# Reshaping a nanobody against a response regulator

The target is a response regulator from Catalimonadaceae, possibly just one domain of it, and the binder is a 125-residue nanobody.

Target sequence: MQSQKITVFVVDDDDTFAATIAAFLTRKGYDVREFYTVEDCMAQLKKETPSLIITDYNFSTDDSNTTNGFQFYSSIKDEYSDIPFIVFSGQDDGGLVLKMVREGIRHYIIKDKNMFSELEASLSEVFEH

Starting design: DVQLVESGGGLVQPGGSLRLSCAASGRSLSEYTMGWFRQAPGKEREFVVAISVGGRTHDAVSLEGRFTISRDNAKNTVYLQINSLRPEDTAVYYCASSLLLSLSLRHYQSAVAYWGQGTLVTVSS

Predicted complex (target, then binder):
């Protein structure tokens, strides 16, 4: 186990889900920063560079959300191109996956019973190759 | 750019085993999550198993561990070992590749970058 902490940003307007992901990562030895808006995460990116960003796809109620995790990725990818990105989404969002992959997303996790095992696998692909 | 060619399909008896191969040309498979899907007559294409760039595997729970994927990046080839074959395993088997590094291919056929043409497996009743 590495004694050096790796910083991970978690961005999700659902504070219960964000806390759940952060607790999982903290138990694995990561140093986690939680953000409940894209704007707060982007402000912190100007001050420090994480080793990984994890974002939810949806940032409000489904009916009114005009900002999503892909738009967030797109807004920062040119300046922060070396930071790996993991997107969490509900199963119904799968139709957008091809578009995200074409734009550079490599890690996409469905929020289902397998999501923590998939997150663990994605962490291994990001940090252990 | 990438062409995937499956081989090894054929007629097999129930309880038997079969090994499918998927050879790639054009690009190295080392950068891709690789998977196998299948399509039985009259059914939609379904996920069978995937292997990540790092060699981690994920299979469909309903297949009870009878399907094992492996990769040989030096030969630019992916394999599917099918054991304890049943008549319901009769299908066209497709090799697939994705730039997703996660193992979530089971829900994301649209995220497949390249498909093979398929190889037919028939399990006689």
């Amino acid at each position: 186990m590495q004694s050096q902490k790796i910083t991970v940003f978690v961005v999700d307007d659902d504070d219960t889900f964000a806390a759940t992901i952060a607790a999982f990562l903290t138990r694995k030895g990561y140093d986690v920063r939680e953000f409940y808006t894209v704007e707060d995460c982007m402000a912190q990116l100007k001050k420090e560079t994480p080793s990984l960003i994890i974002t939810d796809y949806n940032f409000s109620t489904d009916d009114s959300n005009t900002t999503n995790g892909f738009q967030f990725y797109s807004s920062i990818k040119d300046e922060y191109s070396d930071i790996p990105f993991i997107v969490f989404s509900g199963q119904d969002d799968g139709g957008l996956v091809l578009k995200m992959v074409r734009e550079g997303i490599r890690h996409y996790i469905i929020k289902d019973k397998n999501m923590f095992s998939e997150l663990e696998a994605s962490l291994s692909e990001v940090f252990e190759h | 750019d990438v062409q995937l060619v499956e081989s090894g399909g054929g007629l097999v008896q129930p309880g038997g085993s079969l090994r499918l191969s998927c050879a790639a040309s054009g690009r190295s498979l080392s950068e891709y999550t690789m998977g196998w899907f299948r399509q039985a007559p009259g059914k939609e294409r379904e996920f069978v198993v995937a292997i990540s760039v790092g060699g981690r595997t994920h299979d469909a729970v309903s297949l009870e561990g009878r399907f094992t994927i492996s990769r040989d990046n030096a030969k630019n080839t992916v394999y599917l070992q099918i054991n304890s074959l049943r008549p319901e395993d009769t299908a066209v088997y497709y090799c697939a590749s994705s730039l997703l590094l996660s193992l979530s291919l089971r829900h994301y056929q649209s995220a497949v970058a390249y498909w093979g043409q398929g190889t037919l497996v028939t399990v006689s009743s």

Numbering runs sequentially along each chain, without an antibody scheme. Every structure and binding change here comes from a computer model judging predicted interfaces, and nothing is measured.

The starting design sits with CDR3 across the target's Val97, Val101 and the stretch from Arg106 to Ile110, while CDR2 meets the helix bearing Ala121, Ser124 and Glu125. Each variant is built on the current lead and compared with it.

## 1. p.Leu101Phe/p.His107Arg

The binder's Leu101 pairs backbone to backbone with target Arg106 and touches target His107. The binder's own His107 rests against target Ile110.

What these edits do, basically, is reduce predicted binding. The model cannot place the variant reliably, so the contacts offer no explanation, and the starting design stays.

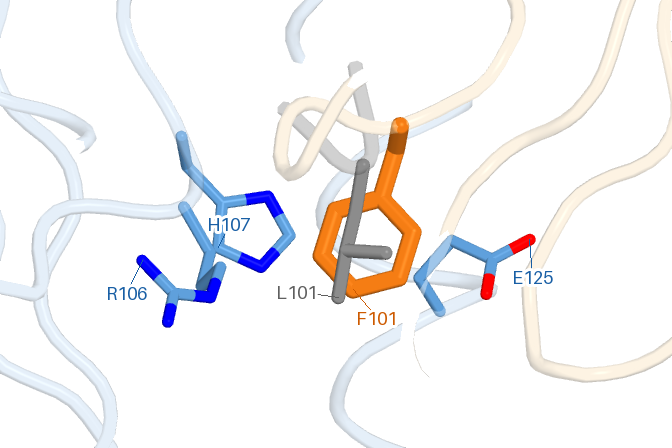
Binder edit p.Leu101Phe beside target Arg106, His107 and Glu125, with the old side chain gray, the new one orange and the target's residues blue. Here and below, any dashes link polar atoms that lie close in one sampled model; the text goes by what most predictions agree on, which may be fewer bonds.

## 2. p.Ser52Asn/p.Leu101Ser/p.Ser110Arg

Binder Ser52 hydrogen-bonds to target Glu125, Leu101 lies against target Arg106 and His107, and Ser110 grazes target Gly94 and Leu98.

Introduced together, these edits are predicted to impair binding severely. No dependable pose emerges. Losing a hydrophobic side chain at 101 may contribute, but the edits cannot be separated.

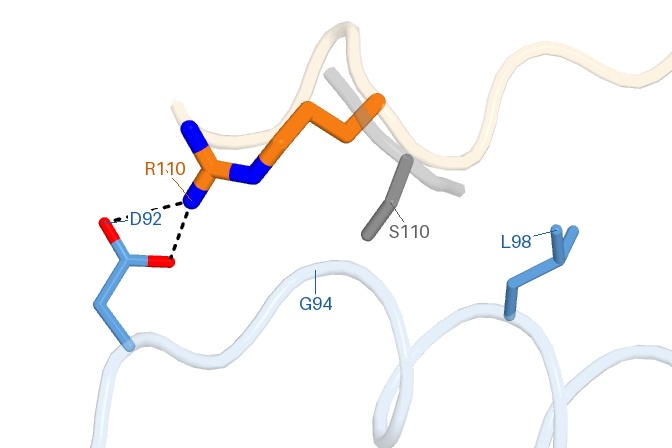
Binder edit p.Ser110Arg with target Asp92, Gly94 and Leu98.

## 3. p.Arg56Pro/p.Leu100Met/p.Arg106Lys

On the binder, Arg56 touches target Ala121 and hydrogen-bonds to Ser124, Leu100 covers target Val101 and Arg106, and Arg106 brushes target Asn114.

Set against the current lead, this combination falls far short in modelled binding. Its placement is uncertain. Proline cannot make arginine's side-chain hydrogen bond, which is one possible cost.

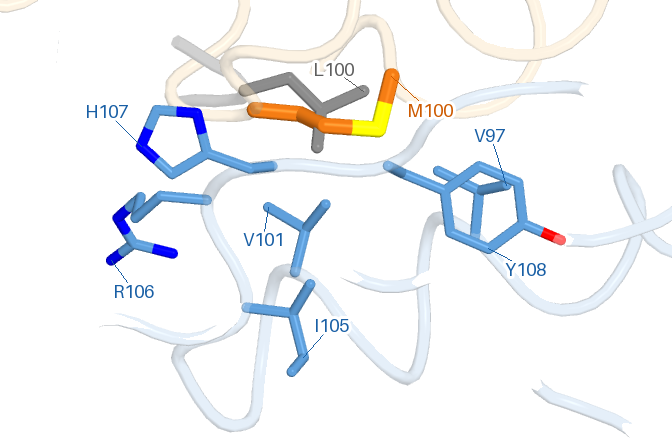
Binder edit p.Leu100Met, laid onto the earlier design's pose, near target Val97, Val101 and Arg106.

## 4. p.Gly54Asp/p.Ser102Arg/p.Ala111Leu

The backbone of binder Gly54 hydrogen-bonds to target Glu125. Binder Ser102 lightly contacts target residues 106 to 108 and Ser122, and Ala111 meets target Val97.

What these edits produce is much weaker predicted binding, again without a trustworthy pose. Aspartate might repel target Glu125, or the larger side chains might crowd the interface.

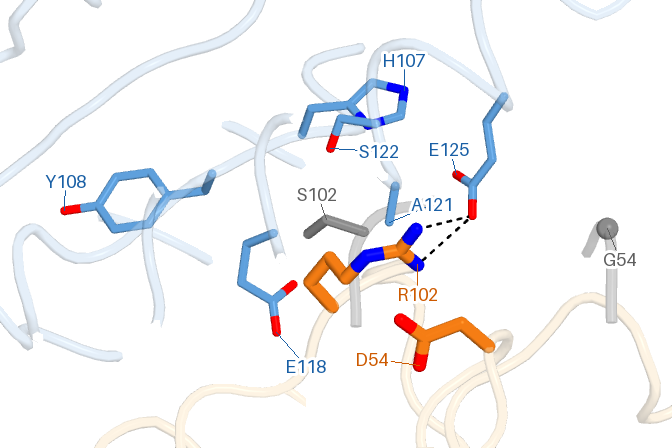
Binder edits p.Ser102Arg and p.Gly54Asp with target Tyr108, Glu118, Ser122 and Glu125.

## 5. p.Val53Pro/p.Ala113Gln

Binder Val53 only skims target Glu125, and binder Ala113 has no consistent partner.

The variant gains predicted affinity and becomes the current lead. Gln113 reaches target Val101, while Pro53 sits lightly by target Arg106 and His129. Elsewhere, some hydrophobic contacts drop away, but binder Arg106 forms a salt bridge with target Asp92, and binder Glu31 hydrogen-bonds to target Arg106. Proline may stiffen CDR2, though either edit could be responsible.

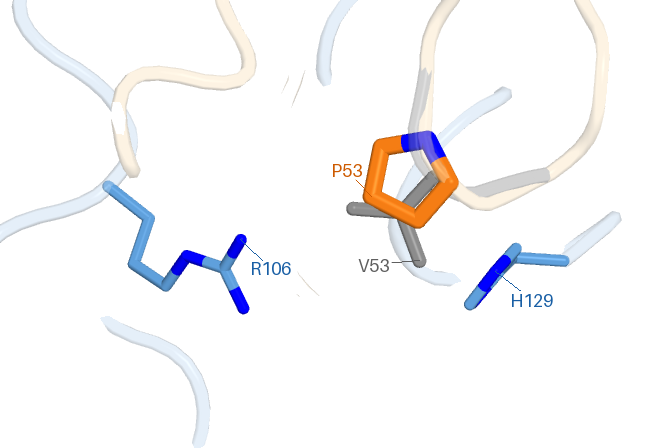
Binder edit p.Val53Pro, with the old binder laid onto the new pose, near target Arg106 and His129.

## 6. p.Gly54Arg/p.Leu101Tyr

Binder Gly54 now makes only glancing contact with target Glu125 and His129. Leu101 keeps its backbone pairing and touches target Arg106, His107 and Glu125.

In the model, these edits boost binding, and both carry forward. Arg54 lies along target Glu125 and hydrogen-bonds to it and to His129, while Tyr101 keeps leucine's partners. A long hydrogen-bond donor plausibly suits the end of this target helix, although tyrosine may share the credit.

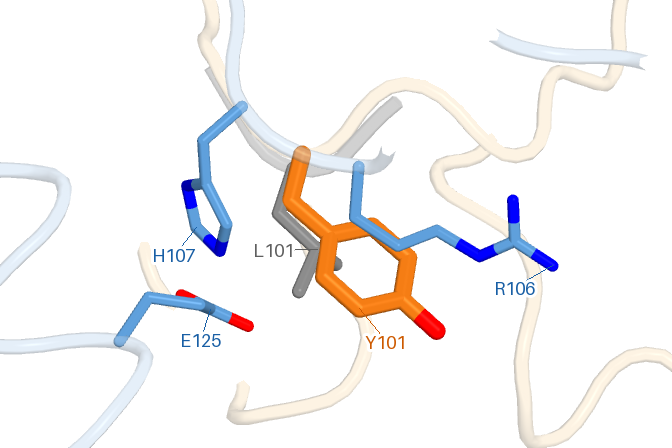
Binder edit p.Leu101Tyr with target Arg106, His107 and Glu125.

## 7. p.Leu100Phe/p.Tyr101Trp

Binder Leu100 nestles against target Val97 and Val101, and Tyr101 against target Arg106, His107 and Glu125.

In this binder, the pair is expected to impair binding. Phe100 leaves target Val97 and spreads onto residues 106 to 108, while Trp101 loses target His107. Enlarging both neighbors may be more than this surface accommodates.

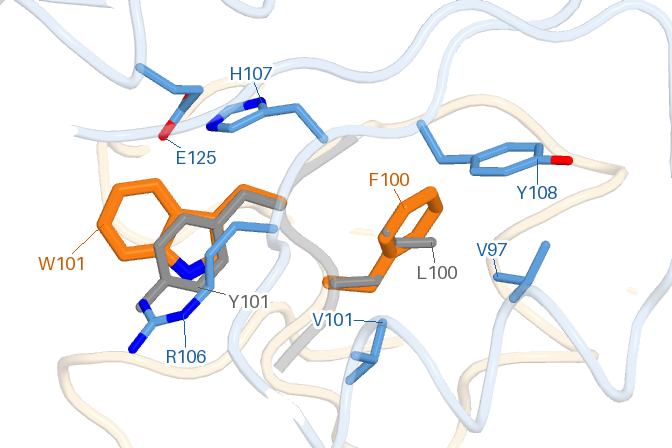
Binder edits p.Leu100Phe and p.Tyr101Trp with target Val97, Val101, Arg106, His107, Tyr108 and Glu125.

## 8. p.Ser102Lys

In the current lead, binder Ser102 hydrogen-bonds to the backbone of target Tyr108.

This edit alone puts the variant far behind in predicted binding. Lys102 gains a salt bridge with target Glu118 but gives up the bond to the strand. The position probably needs a small side chain that fits close to the target backbone, which would also agree with the arginine in variant 4.

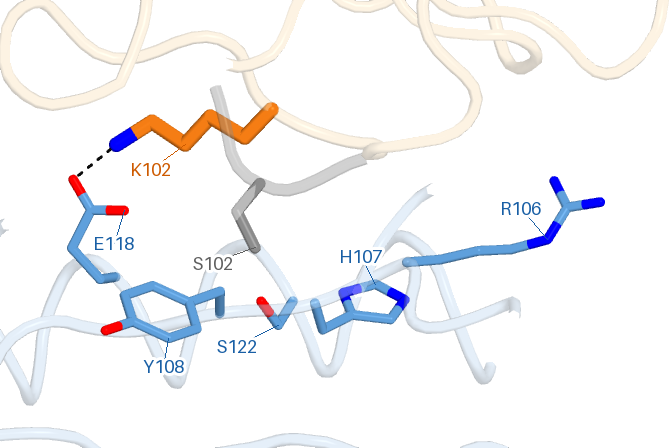
Binder edit p.Ser102Lys with target His107, Tyr108, Glu118 and Ser122.

## 9. p.Arg54Asn/p.Arg56Tyr

Binder Arg54 hydrogen-bonds to target Glu125 and His129, and Arg56 leans on target Ala121 and Ser124.

The result is weaker modelled binding. Asn54 still bonds to the backbone of target Glu125 but no longer lies along that residue. Tyr56 shifts from target Ala121 toward Glu128. Removing both positive charges beside these glutamates is a likely cost.

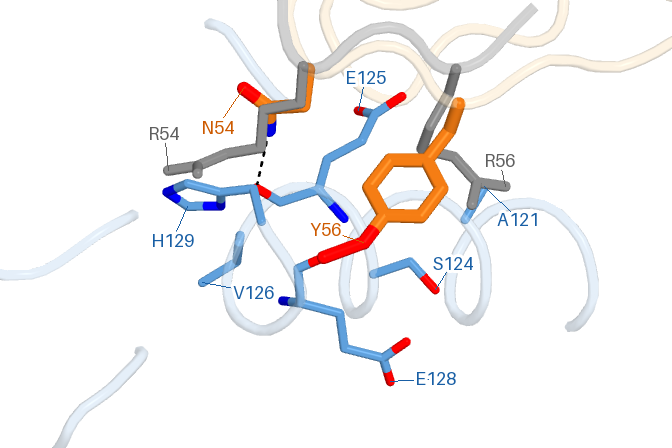
Binder edits p.Arg56Tyr and p.Arg54Asn with target Ala121, Ser124, Glu125, Glu128 and His129.

## 10. p.Arg54Lys/p.His107Arg

Binder Arg54 holds target Glu125 and His129. Binder His107 hydrogen-bonds to target Asp92 and touches Val97 and Ile110.

The variant roughly keeps its predicted affinity, and the current lead stays. Lys54 bonds to the target backbone at Glu125, Val126 and Glu128, suggesting that it can stand in for arginine. Binder Arg107 trades histidine's contacts for salt bridges with target Asp112 and Glu118, with no evident net gain.

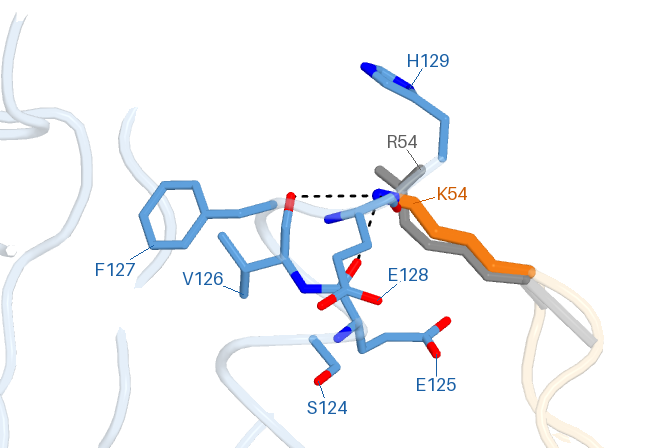
Binder edit p.Arg54Lys with target Glu125, Val126, Glu128 and His129.

## 11. p.Tyr101Phe/p.Leu105Pro/p.His107Arg

Binder Tyr101 contacts target Arg106, His107 and Glu125, while Leu105 has no lasting partner. Binder His107 sits by target Asp92, Val97 and Ile110.

These edits boost predicted binding, and all three join the current lead. Phe101 keeps the backbone pairing and now reaches target Ala121 and Ser122, perhaps fitting better without the hydroxyl. Binder Arg107 touches target Ile110, and binder Glu31 gains a salt bridge with target Arg106. Pro105 makes no steady contact but could shape the loop.

Phe101 and Arg107 together lowered predicted binding in variant 1, so their value seems to depend on the surrounding sequence.

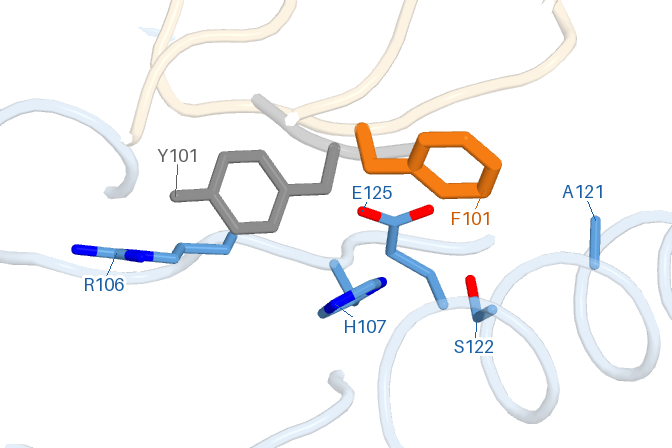
Binder edit p.Tyr101Phe with target Arg106, His107, Ala121, Ser122 and Glu125.

## 12. p.Glu31Arg/p.Leu100Gln

Binder Glu31 pairs its charge with target Arg106, and Leu100 rests against target Val101 and His107.

Once introduced, these edits sharply impair predicted binding, and the model settles on no reliable pose. Either is a plausible cause: one swaps a salt bridge for like charges, and the other puts a polar amide on a hydrophobic patch.

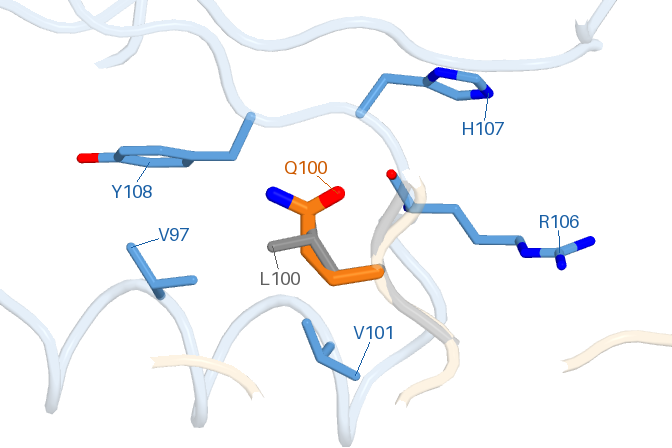
Binder edit p.Leu100Gln with target Val97, Val101, Arg106 and His107.

## 13. p.Leu99Ala/p.Ser110Glu

Binder Leu99 just brushes target Val101 and Arg106, and Ser110 lies against target Gly94.

The variant about matches the current lead in modelled binding and is not kept. Ala99 makes the same faint contacts, suggesting that leucine adds little. Glu110 still touches target Gly94 but nears the like charge of Asp92. New salt bridges, from binder Arg107 to target Asp92 and binder Arg56 to target Glu125, may offset that.

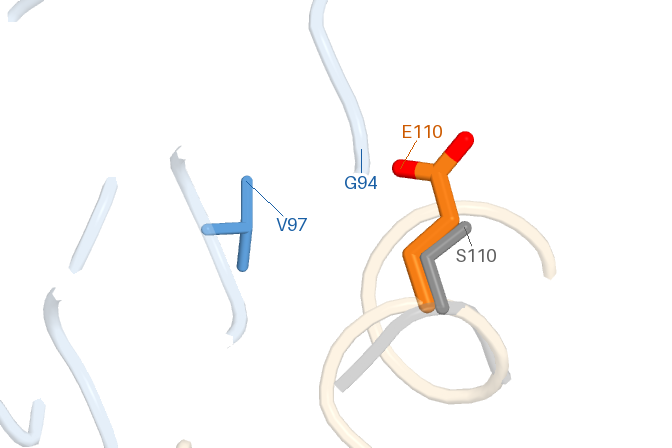
Binder edit p.Ser110Glu with target Gly94 and Val97.

## 14. p.Arg54Ser/p.Leu103Ala/p.Ser104Phe

Binder Arg54 lies along target Glu125. Leu103 and Ser104 both make backbone hydrogen bonds to target Glu118, and Leu103 also touches target Ala121.

This set produces weaker predicted binding. Ser54 still hydrogen-bonds to target Glu125, but Ala103 and Phe104 lose their bonds to Glu118, and the salt bridge from binder Arg106 to target Asp92 disappears. A loosened CDR3 is a reasonable, if unisolated, explanation.

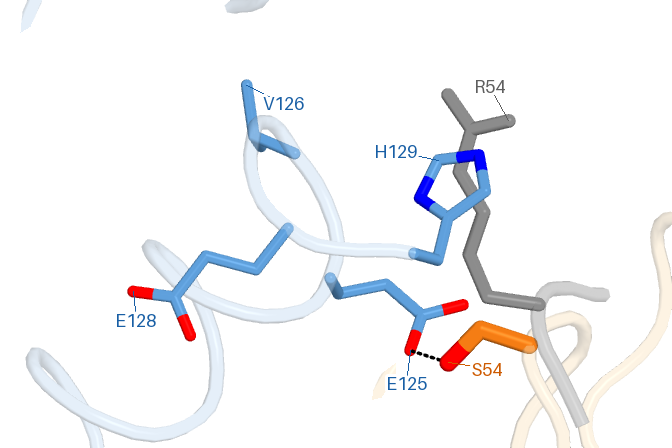
Binder edit p.Arg54Ser with target Glu125, Val126, Glu128 and His129.

## 15. p.Arg107Ile

Binder Arg107 rests against target Ile110.

The variant gains predicted affinity and becomes the current lead. Ile107 contacts target Val97, Tyr108 and Ile110, and binder Arg56 picks up a salt bridge with target Glu125. With only one edit, the gain belongs to isoleucine, probably because a branched hydrocarbon fits this greasy patch better than a flexible, charged side chain.

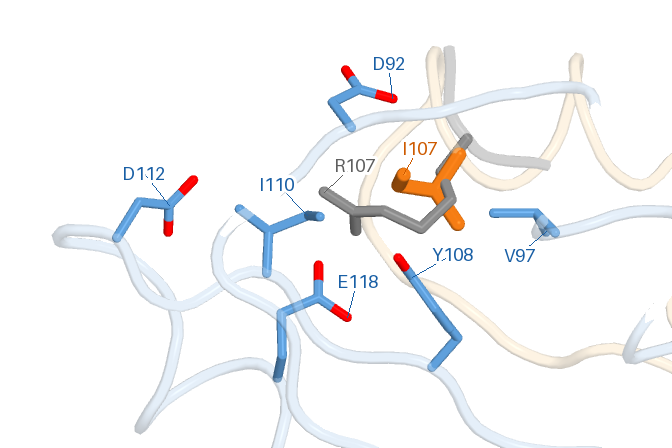
Binder edit p.Arg107Ile with target Val97, Tyr108 and Ile110 and the nearby Asp92, Asp112 and Glu118.

## The overall best design

Variant 15 is the best design, with a confidently modelled interface and far better predicted binding than the start. It carries p.Val53Pro/p.Gly54Arg/p.Leu101Phe/p.Leu105Pro/p.His107Ile/p.Ala113Gln.

Final design: DVQLVESGGGLVQPGGSLRLSCAASGRSLSEYTMGWFRQAPGKEREFVVAISPRGRTHDAVSLEGRFTISRDNAKNTVYLQINSLRPEDTAVYYCASSLLFSLSPRIYQSAVQYWGQGTLVTVSS

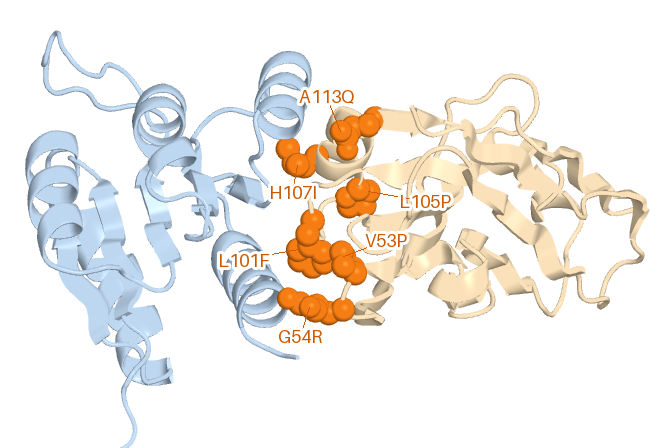
The whole final complex, with the target pale blue, the binder pale orange and the side chains that differ from the start as orange spheres.

## What this target wants

The predictions favor a hydrophobic CDR3 center: binder Ile107 against target Val97, Tyr108 and Ile110, Leu100 against target Val101, and Phe101 between the target's strand and helix, its backbone paired with target Arg106. Binder Ser102 is best left small, with the backbone at 103 and 104 free to bond to target Glu118.

Around that center, they favor complementary charge and hydrogen bonding. Binder Ser52, Arg56 and a long basic residue at 54 engage target Glu125, while binder Arg106 meets target Asp92. The prolines at binder 53 and 105 and Gln113 arrived in favorable sets, but their individual worth is untested.

The clearest thing to avoid is lysine at binder 102, despite its salt bridge. More tentatively, since these edits came in groups, the predictions disfavor polar residues at binder 100 or 101, enlarging both at once, stripping CDR2 of its positive charges, and placing arginine at binder 31, opposite target Arg106.